The target is a bacterial EVE domain-containing protein.

Target sequence: MPARQYWLMKSEPEECSIDTLAQSVSQCLPWTGVRNYQARNFMRDAMQVGDGVLFYHSSCPQPGVAGLAEVASAAYLDATQFDPASPYFDARSQREAPRWLHVDVRFVRKTRLLGLAEMRAQPGLAGMTLLRPGNRLSITPVTPAEWQLILELLERT

Starting minibinder sequence: NYDEEDHSEEDLIDQFEFEFERMSFEALEERLDIYEDLAKNRPEEMSKVDFFYLEVLKEYLKELRKQQ

Folding the sequences together gives this model.
């Protein structure tokens, strides 16, 4: 059996917070609006249903891991790329060869906030792709060791 | 996994500028500072696409500053 994979996925909480996901009808939402090819390729080529997700709040006053989720579907068409009213519209994408895909993400649980500053203080997380100075990705891989350490940190009161 | 090197320069510029349009001026300047530091002090950690990203970011900020 392939080993379970883990991902960190950034969301602006004003657009979609961990609470937004938790309060949705099915507790499962499409992860819409990814417009980076490498992040798209993670969804298309690497993610598997059941992979663990760190739901990360970004571009907000208190950035950090705010909850746990899981990948709930294979990658499929992100329809917002064709909607001129969407902030995610891509005029160069073509319906016969669409550029952008997304997966569904299912709520697992809300956690305390593990803030970015606290993550940076952890030697065991120093290698996280999220924390690299040049990181441009809203979806980054998380190693099993990093995942386990984050789970332990999330359980601290 | 595939990385950004599998795409034309035109496609990469389009992707980069989509990202820049969603970033504040302050965030763009912080990104530039990070990439200039990497290019100067740790160039072996930068891909061809990262160097191209830096070039496009510089030009984008240059144009944005003219509008202010």
């Amino acid at each position: 059996m392939p080993a379970r994979q883990y991902w960190l996925m950034k969301s602006e909480p004003e657009e979609c917070s961990i609470d937004t996901l938790a309060q949705s009808v099915s507790q499962c939402l499409p992860w819409t609006g990814v417009r980076n090819y490498q992040a798209r390729n993670f969804m298309r080529d690497a993610m598997q249903v059941g992979d663990g997700v760190l739901f990360y709040h970004s571009s907000c006053p208190q950035p950090g891991v705010a909850g746990l989720a899981e990948v709930a579907s294979a990658a499929y068409l992100d329809a917002t790329q064709f909607d001129p009213a969407s902030p995610y519209f891509d005029a160069r994408s073509q319906r016969e060869a669409p550029r952008w895909l997304h997966v569904d993400v299912r709520f697992v649980r809300k956690t305390r906030l593990l803030g970015l500053a606290e993550m940076r203080a952890q030697p065991g997380l120093a290698g996280m792709t999220l924390l690299r100075p040049g990181n441009r990705l809203s979806i980054t891989p998380v190693t099993p060791a990093e995942w386990q350490l984050i789970l332990e940190l999330l359980e601290r009161t | 996994n595939y990385d950004e090197e599998d795409h034309s320069e035109e496609d990469l510029i389009d992707q980069f500028e989509f990202e820049f349009e969603r970033m504040s001026f302050e965030a763009l300047e912080e990104r530039l500072d990070i990439y200039e530091d990497l290019a100067k002090n740790r160039p072996e950690e930068m891909s061809k696409v990262d160097f191209f990203y830096l070039e496009v970011l510089k030009e984008y900020l240059k144009e944005l500053r003219k509008q202010q």

Every structure and binding outcome described here is computed rather than measured.

The first trial makes L38D in binder helix 2, and the predicted interaction with the target is undermined. Leu38 only grazes target Gly134, and the aspartate keeps no stable contact. Even this marginal position may suit a nonpolar side chain better than a short, charged one. The starting design remains the incumbent, the best design so far.

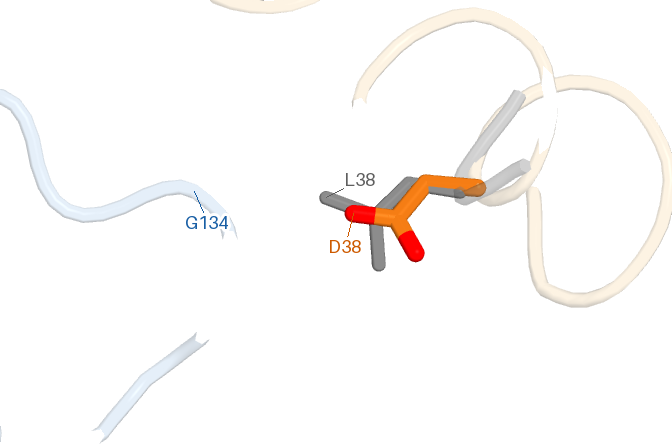
L38D is shown near target Gly134, with the old side chain gray, the new one orange and the target residue blue. Dashes in these pictures mark polar contacts in a single prediction; the text follows the consensus of the predictions, so the two can differ.

Scoring Y2N, in the binder's N-terminal loop, suggests better binding. Tyr2 brushes target Gln38, Asn41 and Asp45, whereas Asn2 brushes only Gln38. The neighbouring binder Asp3 now rests against target Asn41 and hydrogen-bonds to it, so removing the bulky ring may let the loop settle. Y2N is carried forward.

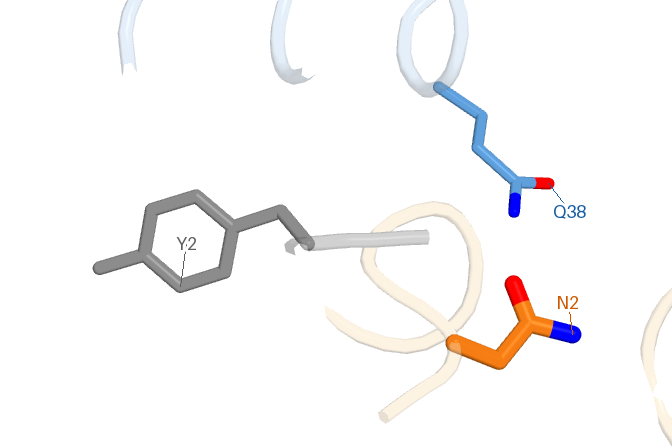
Y2N is shown with target Gln38, the old binder superimposed on the new pose.

If E4W and R22D are introduced together, the forecast is a large impairment of binding. Glu4 in the binder loop gives up a salt bridge to target Arg136, and Arg22 in helix 1 gives up a hydrogen bond to the backbone of target Pro87. Neither new residue finds a lasting partner, and binder Phe18 leaves target Tyr88. Either replacement could be responsible, and both are discarded.

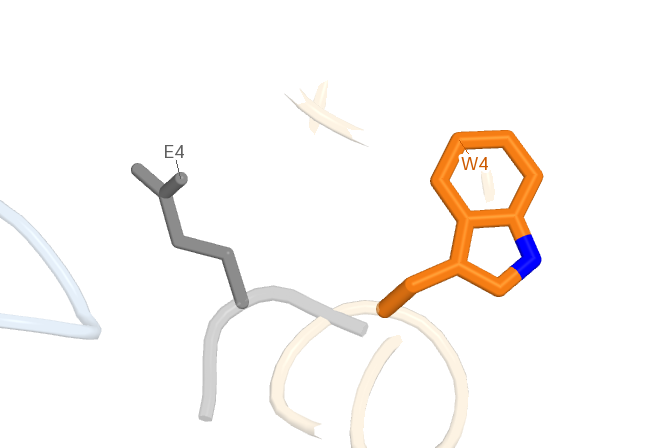
E4W is shown with the old binder superimposed on the new pose and no target residue near enough to draw.

After D11E in binder helix 1, the predicted affinity is about the same. Both acids lie against target Tyr37, but the longer glutamate lacks the salt bridge to target Arg99. That particular pairing seems dispensable, perhaps because the negative charge remains near a basic surface. The incumbent keeps Asp11.

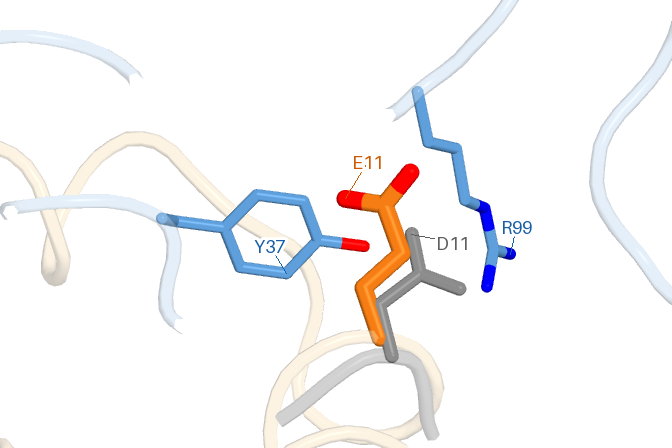
D11E is shown with target Tyr37 and Arg99.

Once E19D and I34M are made, the modelled interaction is weakened. In binder helix 1, shortening Glu19 removes a faint contact with target Arg136. In helix 2, Met34 reaches target Gly134 as well as the Pro133 that isoleucine already covers. The pair loses despite this wider contact, and the effects cannot be separated. Neither replacement is kept.

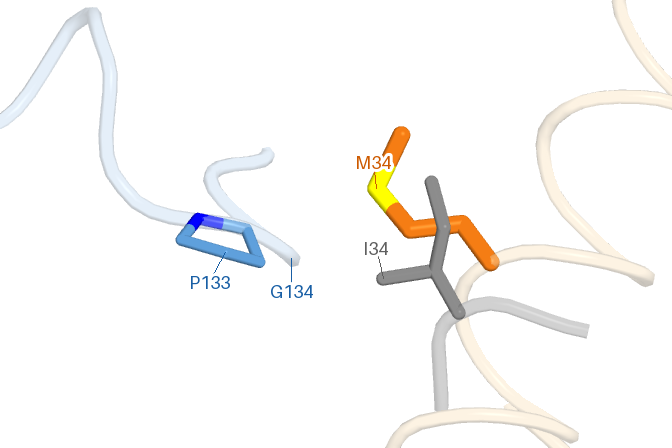
I34M is shown with target Pro133 and Gly134.

Scoring N2T with E4Y, both in the binder's N-terminal loop, suggests poorer binding. Thr2 loses the light contact of Asn2 with target Gln38, while Tyr4 leans on Gln38 in place of the salt bridge from Glu4 to target Arg136. Losing that charge is a plausible cost, although neither aromatic replacement of Glu4 is tested alone. The incumbent stands.

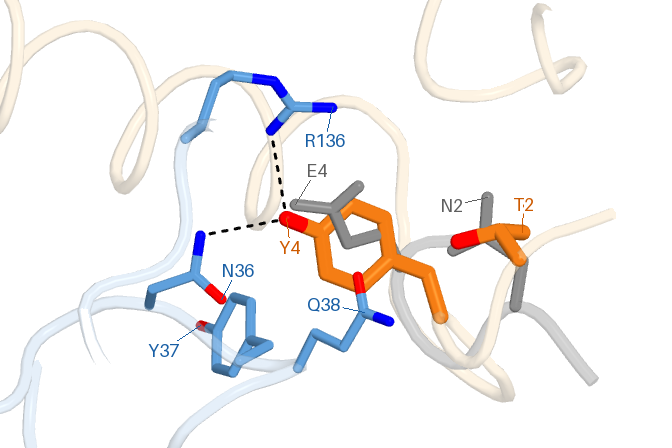
E4Y and N2T are shown with target Asn36, Tyr37, Gln38 and Arg136.

If D11Y is introduced in binder helix 1, binding is expected to be severely impaired. Tyrosine still meets target Tyr37, but exchanges the salt bridge to target Arg99 for packing and a hydrogen bond. Binder Asp3 and Glu4 also lose their respective holds on target Asn41 and Arg136. Since glutamate is tolerated here, lost charge or added bulk is the likely cause. Asp11 stays.

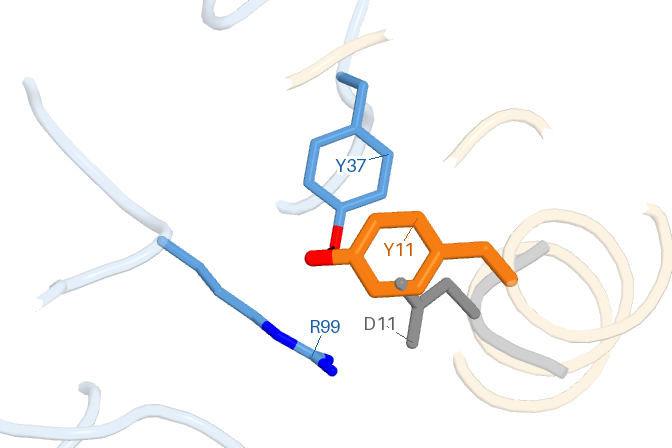
D11Y is shown with target Tyr37 and Arg99.

After Q15Y in binder helix 1, the computed affinity is far lower. Gln15 fits against target Asn36 and Tyr37 and hydrogen-bonds to the Tyr37 backbone. Tyrosine lacks that bond and lies against target Tyr37, Arg99 and Trp100 in a shifted pose. Binder Leu12 now reaches Tyr37, but binder Asp3 and Glu4 release target Asn41 and Arg136. The ring probably cannot fit where the amide does, and Gln15 is retained.

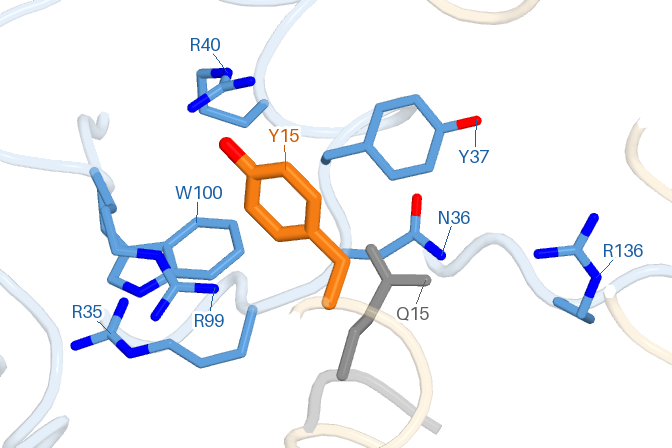
Q15Y is shown with target Arg35, Asn36, Tyr37, Arg40, Arg99, Trp100 and Arg136.

Once Y53Q is made in binder helix 3, the predicted interaction is greatly undermined. Tyr53 lies against target Arg136, whereas glutamine offers it a hydrogen bond. Binder Tyr35 also loses its packing and hydrogen bond with Arg136, and binder Asp3 its packing with target Asn41. An aromatic face may hold the arginine in place for other partners. The replacement is dropped.

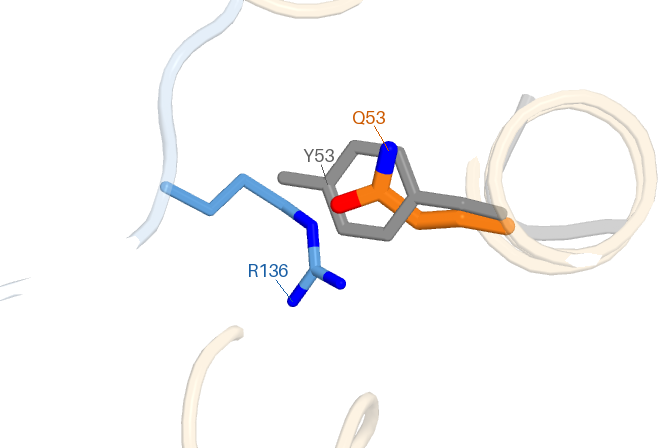
Y53Q is shown with target Arg136.

Scoring R31Y in binder helix 2 suggests stronger binding. Arg31 only skims target Asn135 and Arg136, while tyrosine rests on target Gly134 and hydrogen-bonds to the Asn135 backbone. Binder Glu19 gains a hydrogen bond to target Asn36, although binder Asp3 loses its bond to target Asn41 and binder Glu4 its salt bridge to Arg136. A closer fit to the target backbone plausibly outweighs these losses. R31Y joins the incumbent.

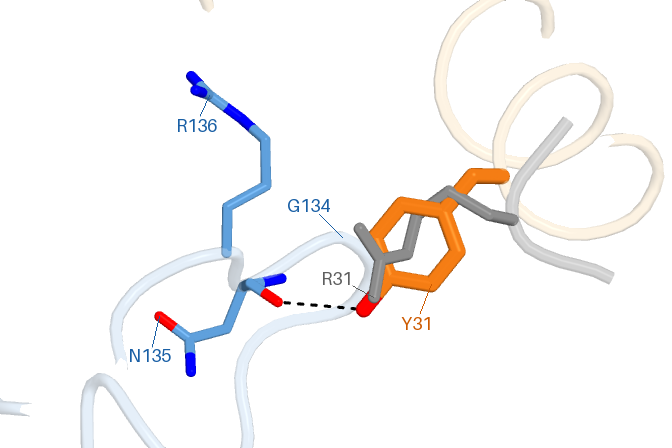
R31Y is shown with target Gly134, Asn135 and Arg136.

If H7I is introduced in the binder's N-terminal loop, the prediction is essentially no change in binding. Histidine and isoleucine both sit against target Tyr37, and a new salt bridge between binder Glu5 and target Arg40 brings no evident net benefit. The incumbent is unchanged.

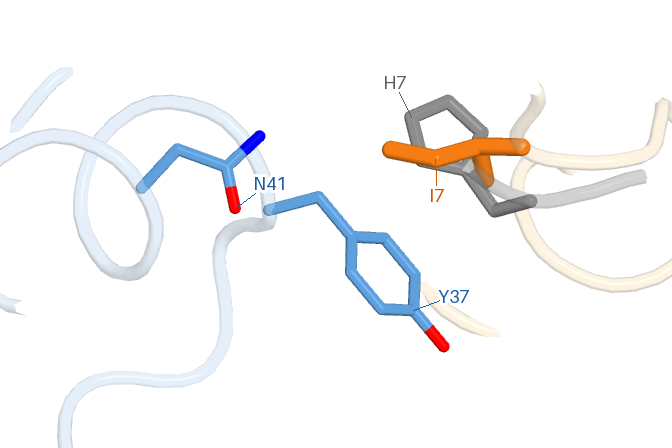
H7I is shown with target Tyr37 and Asn41.

After D3H in the same loop, the expected affinity is about the same. Binder Asp3 no longer has a persistent target contact in this incumbent, and histidine makes none either, which probably explains the tolerance. The replacement is not adopted.

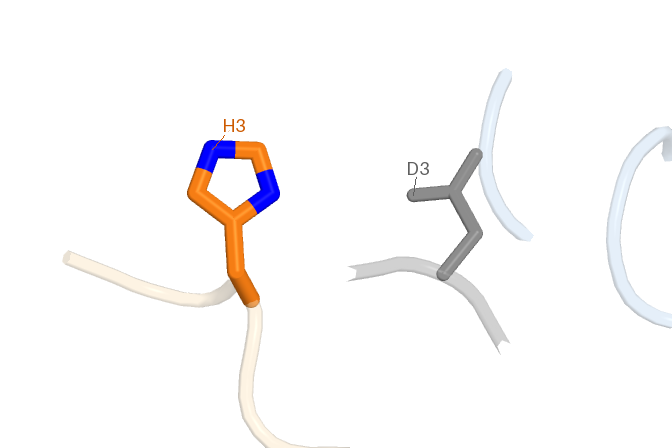
D3H is shown with the old binder superimposed on the new pose and no target residue within drawing range.

Once D11I and D14A are made in binder helix 1, the modelled interaction is severely weakened. In the incumbent, Asp11 contacts target Tyr37 and pairs with target Arg99, while Asp14 forms salt bridges to target Arg92 and Arg99. The variant cannot be placed reliably, so its contacts are unknown. Removing both acids probably costs the charge complementarity here, though neither replacement can be blamed alone. Both aspartates stay.

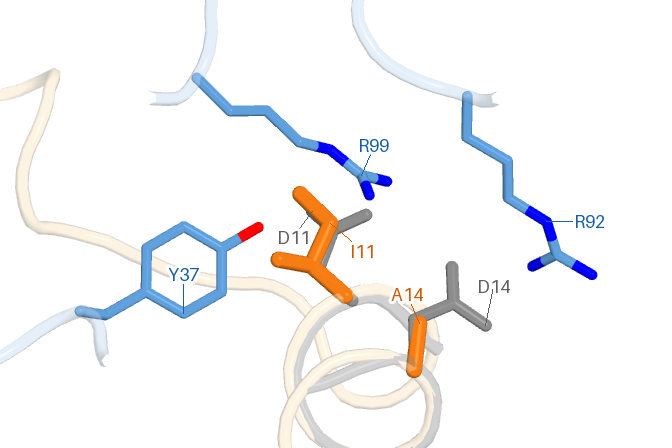
D14A and D11I are shown with target Tyr37, Arg92 and Arg99, the variant superimposed on the earlier design's pose.

Scoring Y31H in binder helix 2 suggests much poorer binding. Histidine makes only glancing contact with target Gly134, Asn135 and Arg136, and seems unable to reproduce the packing and backbone hydrogen bond of tyrosine. The salt bridge from binder Glu4 to Arg136 returns but does not compensate. Tyr31 is retained.

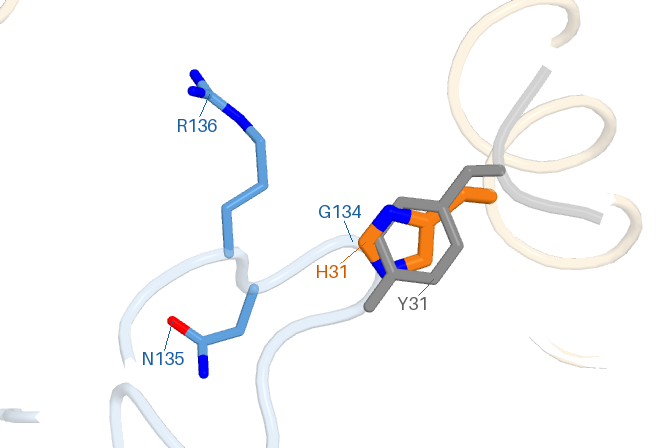
Y31H is shown with target Gly134, Asn135 and Arg136.

If H7Y and F18N are introduced together, the computed verdict for binding is improvement. In the binder loop, Tyr7 lies against target Tyr37 as histidine does. In helix 1, Asn18 gives up the contacts of Phe18 with target Arg35 and Tyr88. Binder Asp11 gains a salt bridge to target Arg92, while binder Gln15 stops packing against Tyr37. This trial cannot apportion the credit, and both replacements are carried forward.

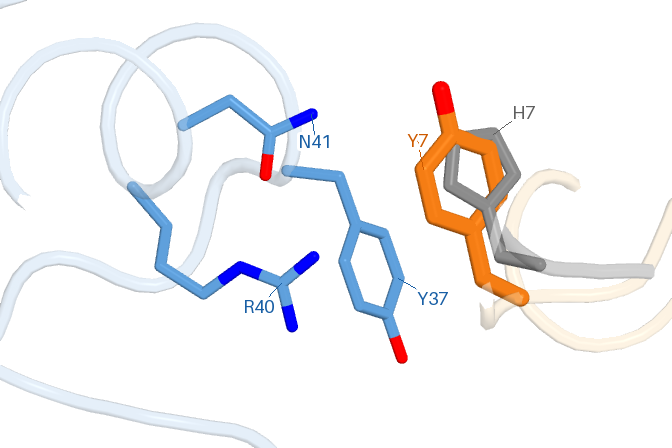
H7Y is shown with target Tyr37, Arg40 and Asn41.

After Y53F in binder helix 3, the predicted affinity is essentially unchanged. Phenylalanine keeps the contact with target Arg136, which binder Tyr31 now also meets. Set beside Y53Q, this suggests that the ring matters here and the hydroxyl adds little. The incumbent keeps Tyr53.

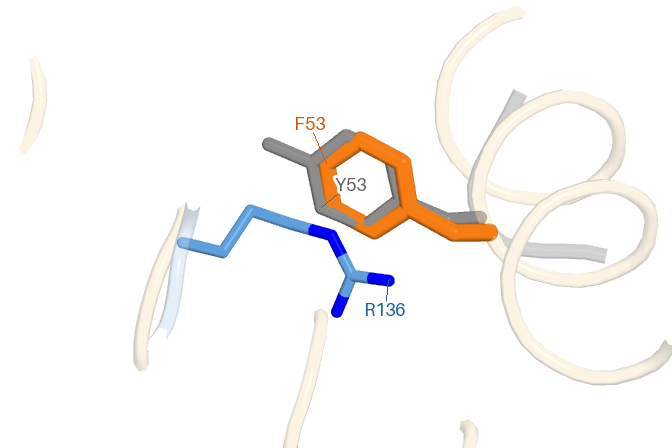
Y53F is shown with target Arg136.

Once Y7I is made in the binder loop, the predicted interaction is weakened. Isoleucine still contacts target Tyr37, but binder Asp11 loses its salt bridge to target Arg92. New contacts from binder Asn2, the Asp3 backbone and Gln15, to target Phe42, Asn41 and Tyr37 respectively, do not make up the difference. Tyr7 thus appears to contribute in its own right, and it stays.

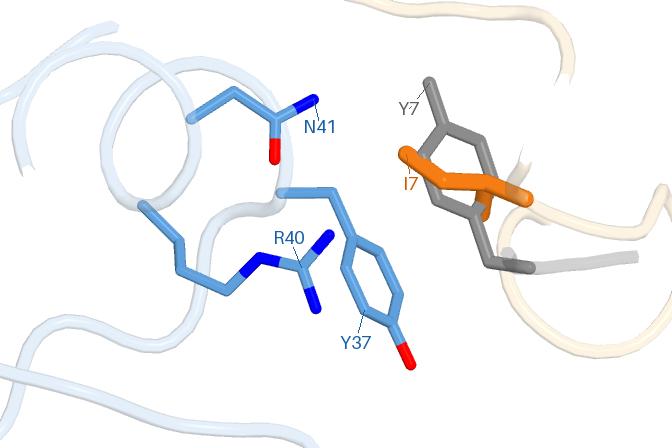
Y7I is shown with target Tyr37, Arg40 and Asn41.

Scoring Y7F suggests poorer binding. The ring still meets target Tyr37, and binder Gln15 regains its packing there, but binder Glu19 loses its hydrogen bond to target Asn36. The comparison points to a role for the Tyr7 hydroxyl, although its direct contacts do not explain why. The incumbent stands.

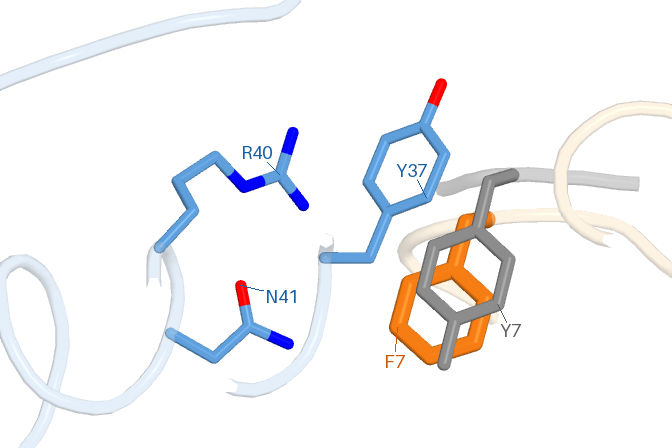
Y7F is shown with target Tyr37, Arg40 and Asn41.

If Y31Q is introduced in binder helix 2, no appreciable change in binding is expected. Like tyrosine, glutamine rests on target Gly134, but it hydrogen-bonds to the backbone of that residue instead of target Asn135. Arginine and histidine make neither bond and fare worse than tyrosine, so engaging this backbone seems more important than aromaticity. Tyr31 is kept.

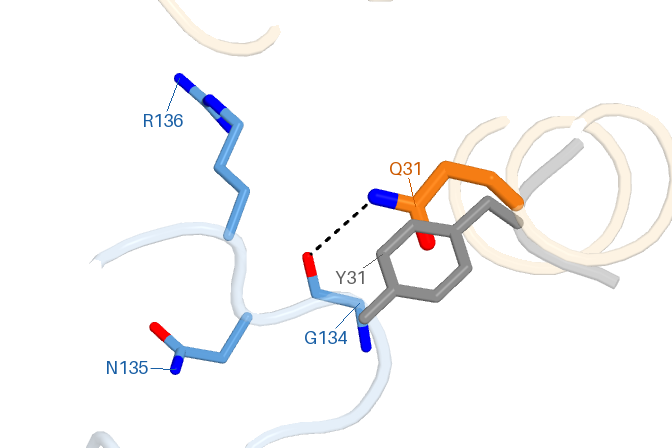
Y31Q is shown with target Gly134, Asn135 and Arg136.

The best design overall carries Y2N, H7Y, F18N and R31Y. It is predicted to bind far better than the starting design, and its interface is modelled with confidence.

Final sequence: NNDEEDYSEEDLIDQFENEFERMSFEALEEYLDIYEDLAKNRPEEMSKVDFFYLEVLKEYLKELRKQQ

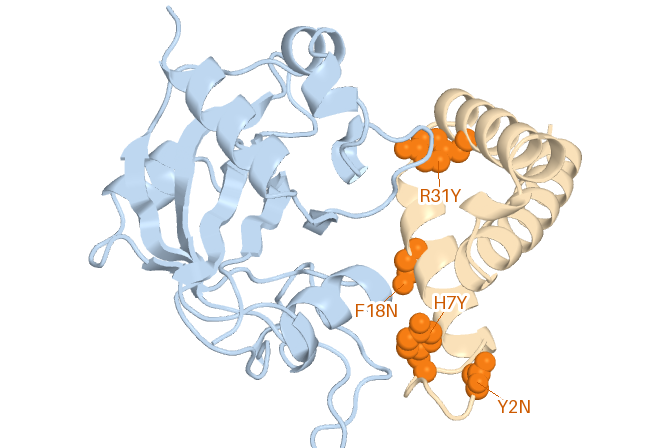
The final complex is shown with the target pale blue, the binder pale orange and the side chains changed by Y2N, H7Y, F18N and R31Y as orange spheres.

The predictions favor a binder that meets this target's arginines with acids and its loop backbones with hydrogen bonds. Binder Asp11 and Asp14 pair with target Arg92 and Arg99, and glutamate is tolerated at position 11. Binder Asp6 pairs with target Arg40 and Arg44, and binder Asp50 with target Arg136, although neither is varied. Around target Asn36 and Tyr37, the favored binder has glutamine at 15 for the backbone bond and tyrosine at 7, supported by Glu19. The target loop from Pro133 to Arg136 is best met by tyrosine or glutamine at binder position 31 and tyrosine or phenylalanine at 53, alongside binder Ile34 and Tyr35. At the binder's edge, asparagine is preferred to tyrosine at 2.

The predictions disfavor tyrosine at binder position 11 or 15, histidine at 31, aspartate at 38, glutamine at 53, and removing the acids at 11 and 14 together. They do not reward added contacts as such, since several variants gain some while losing others and fare worse.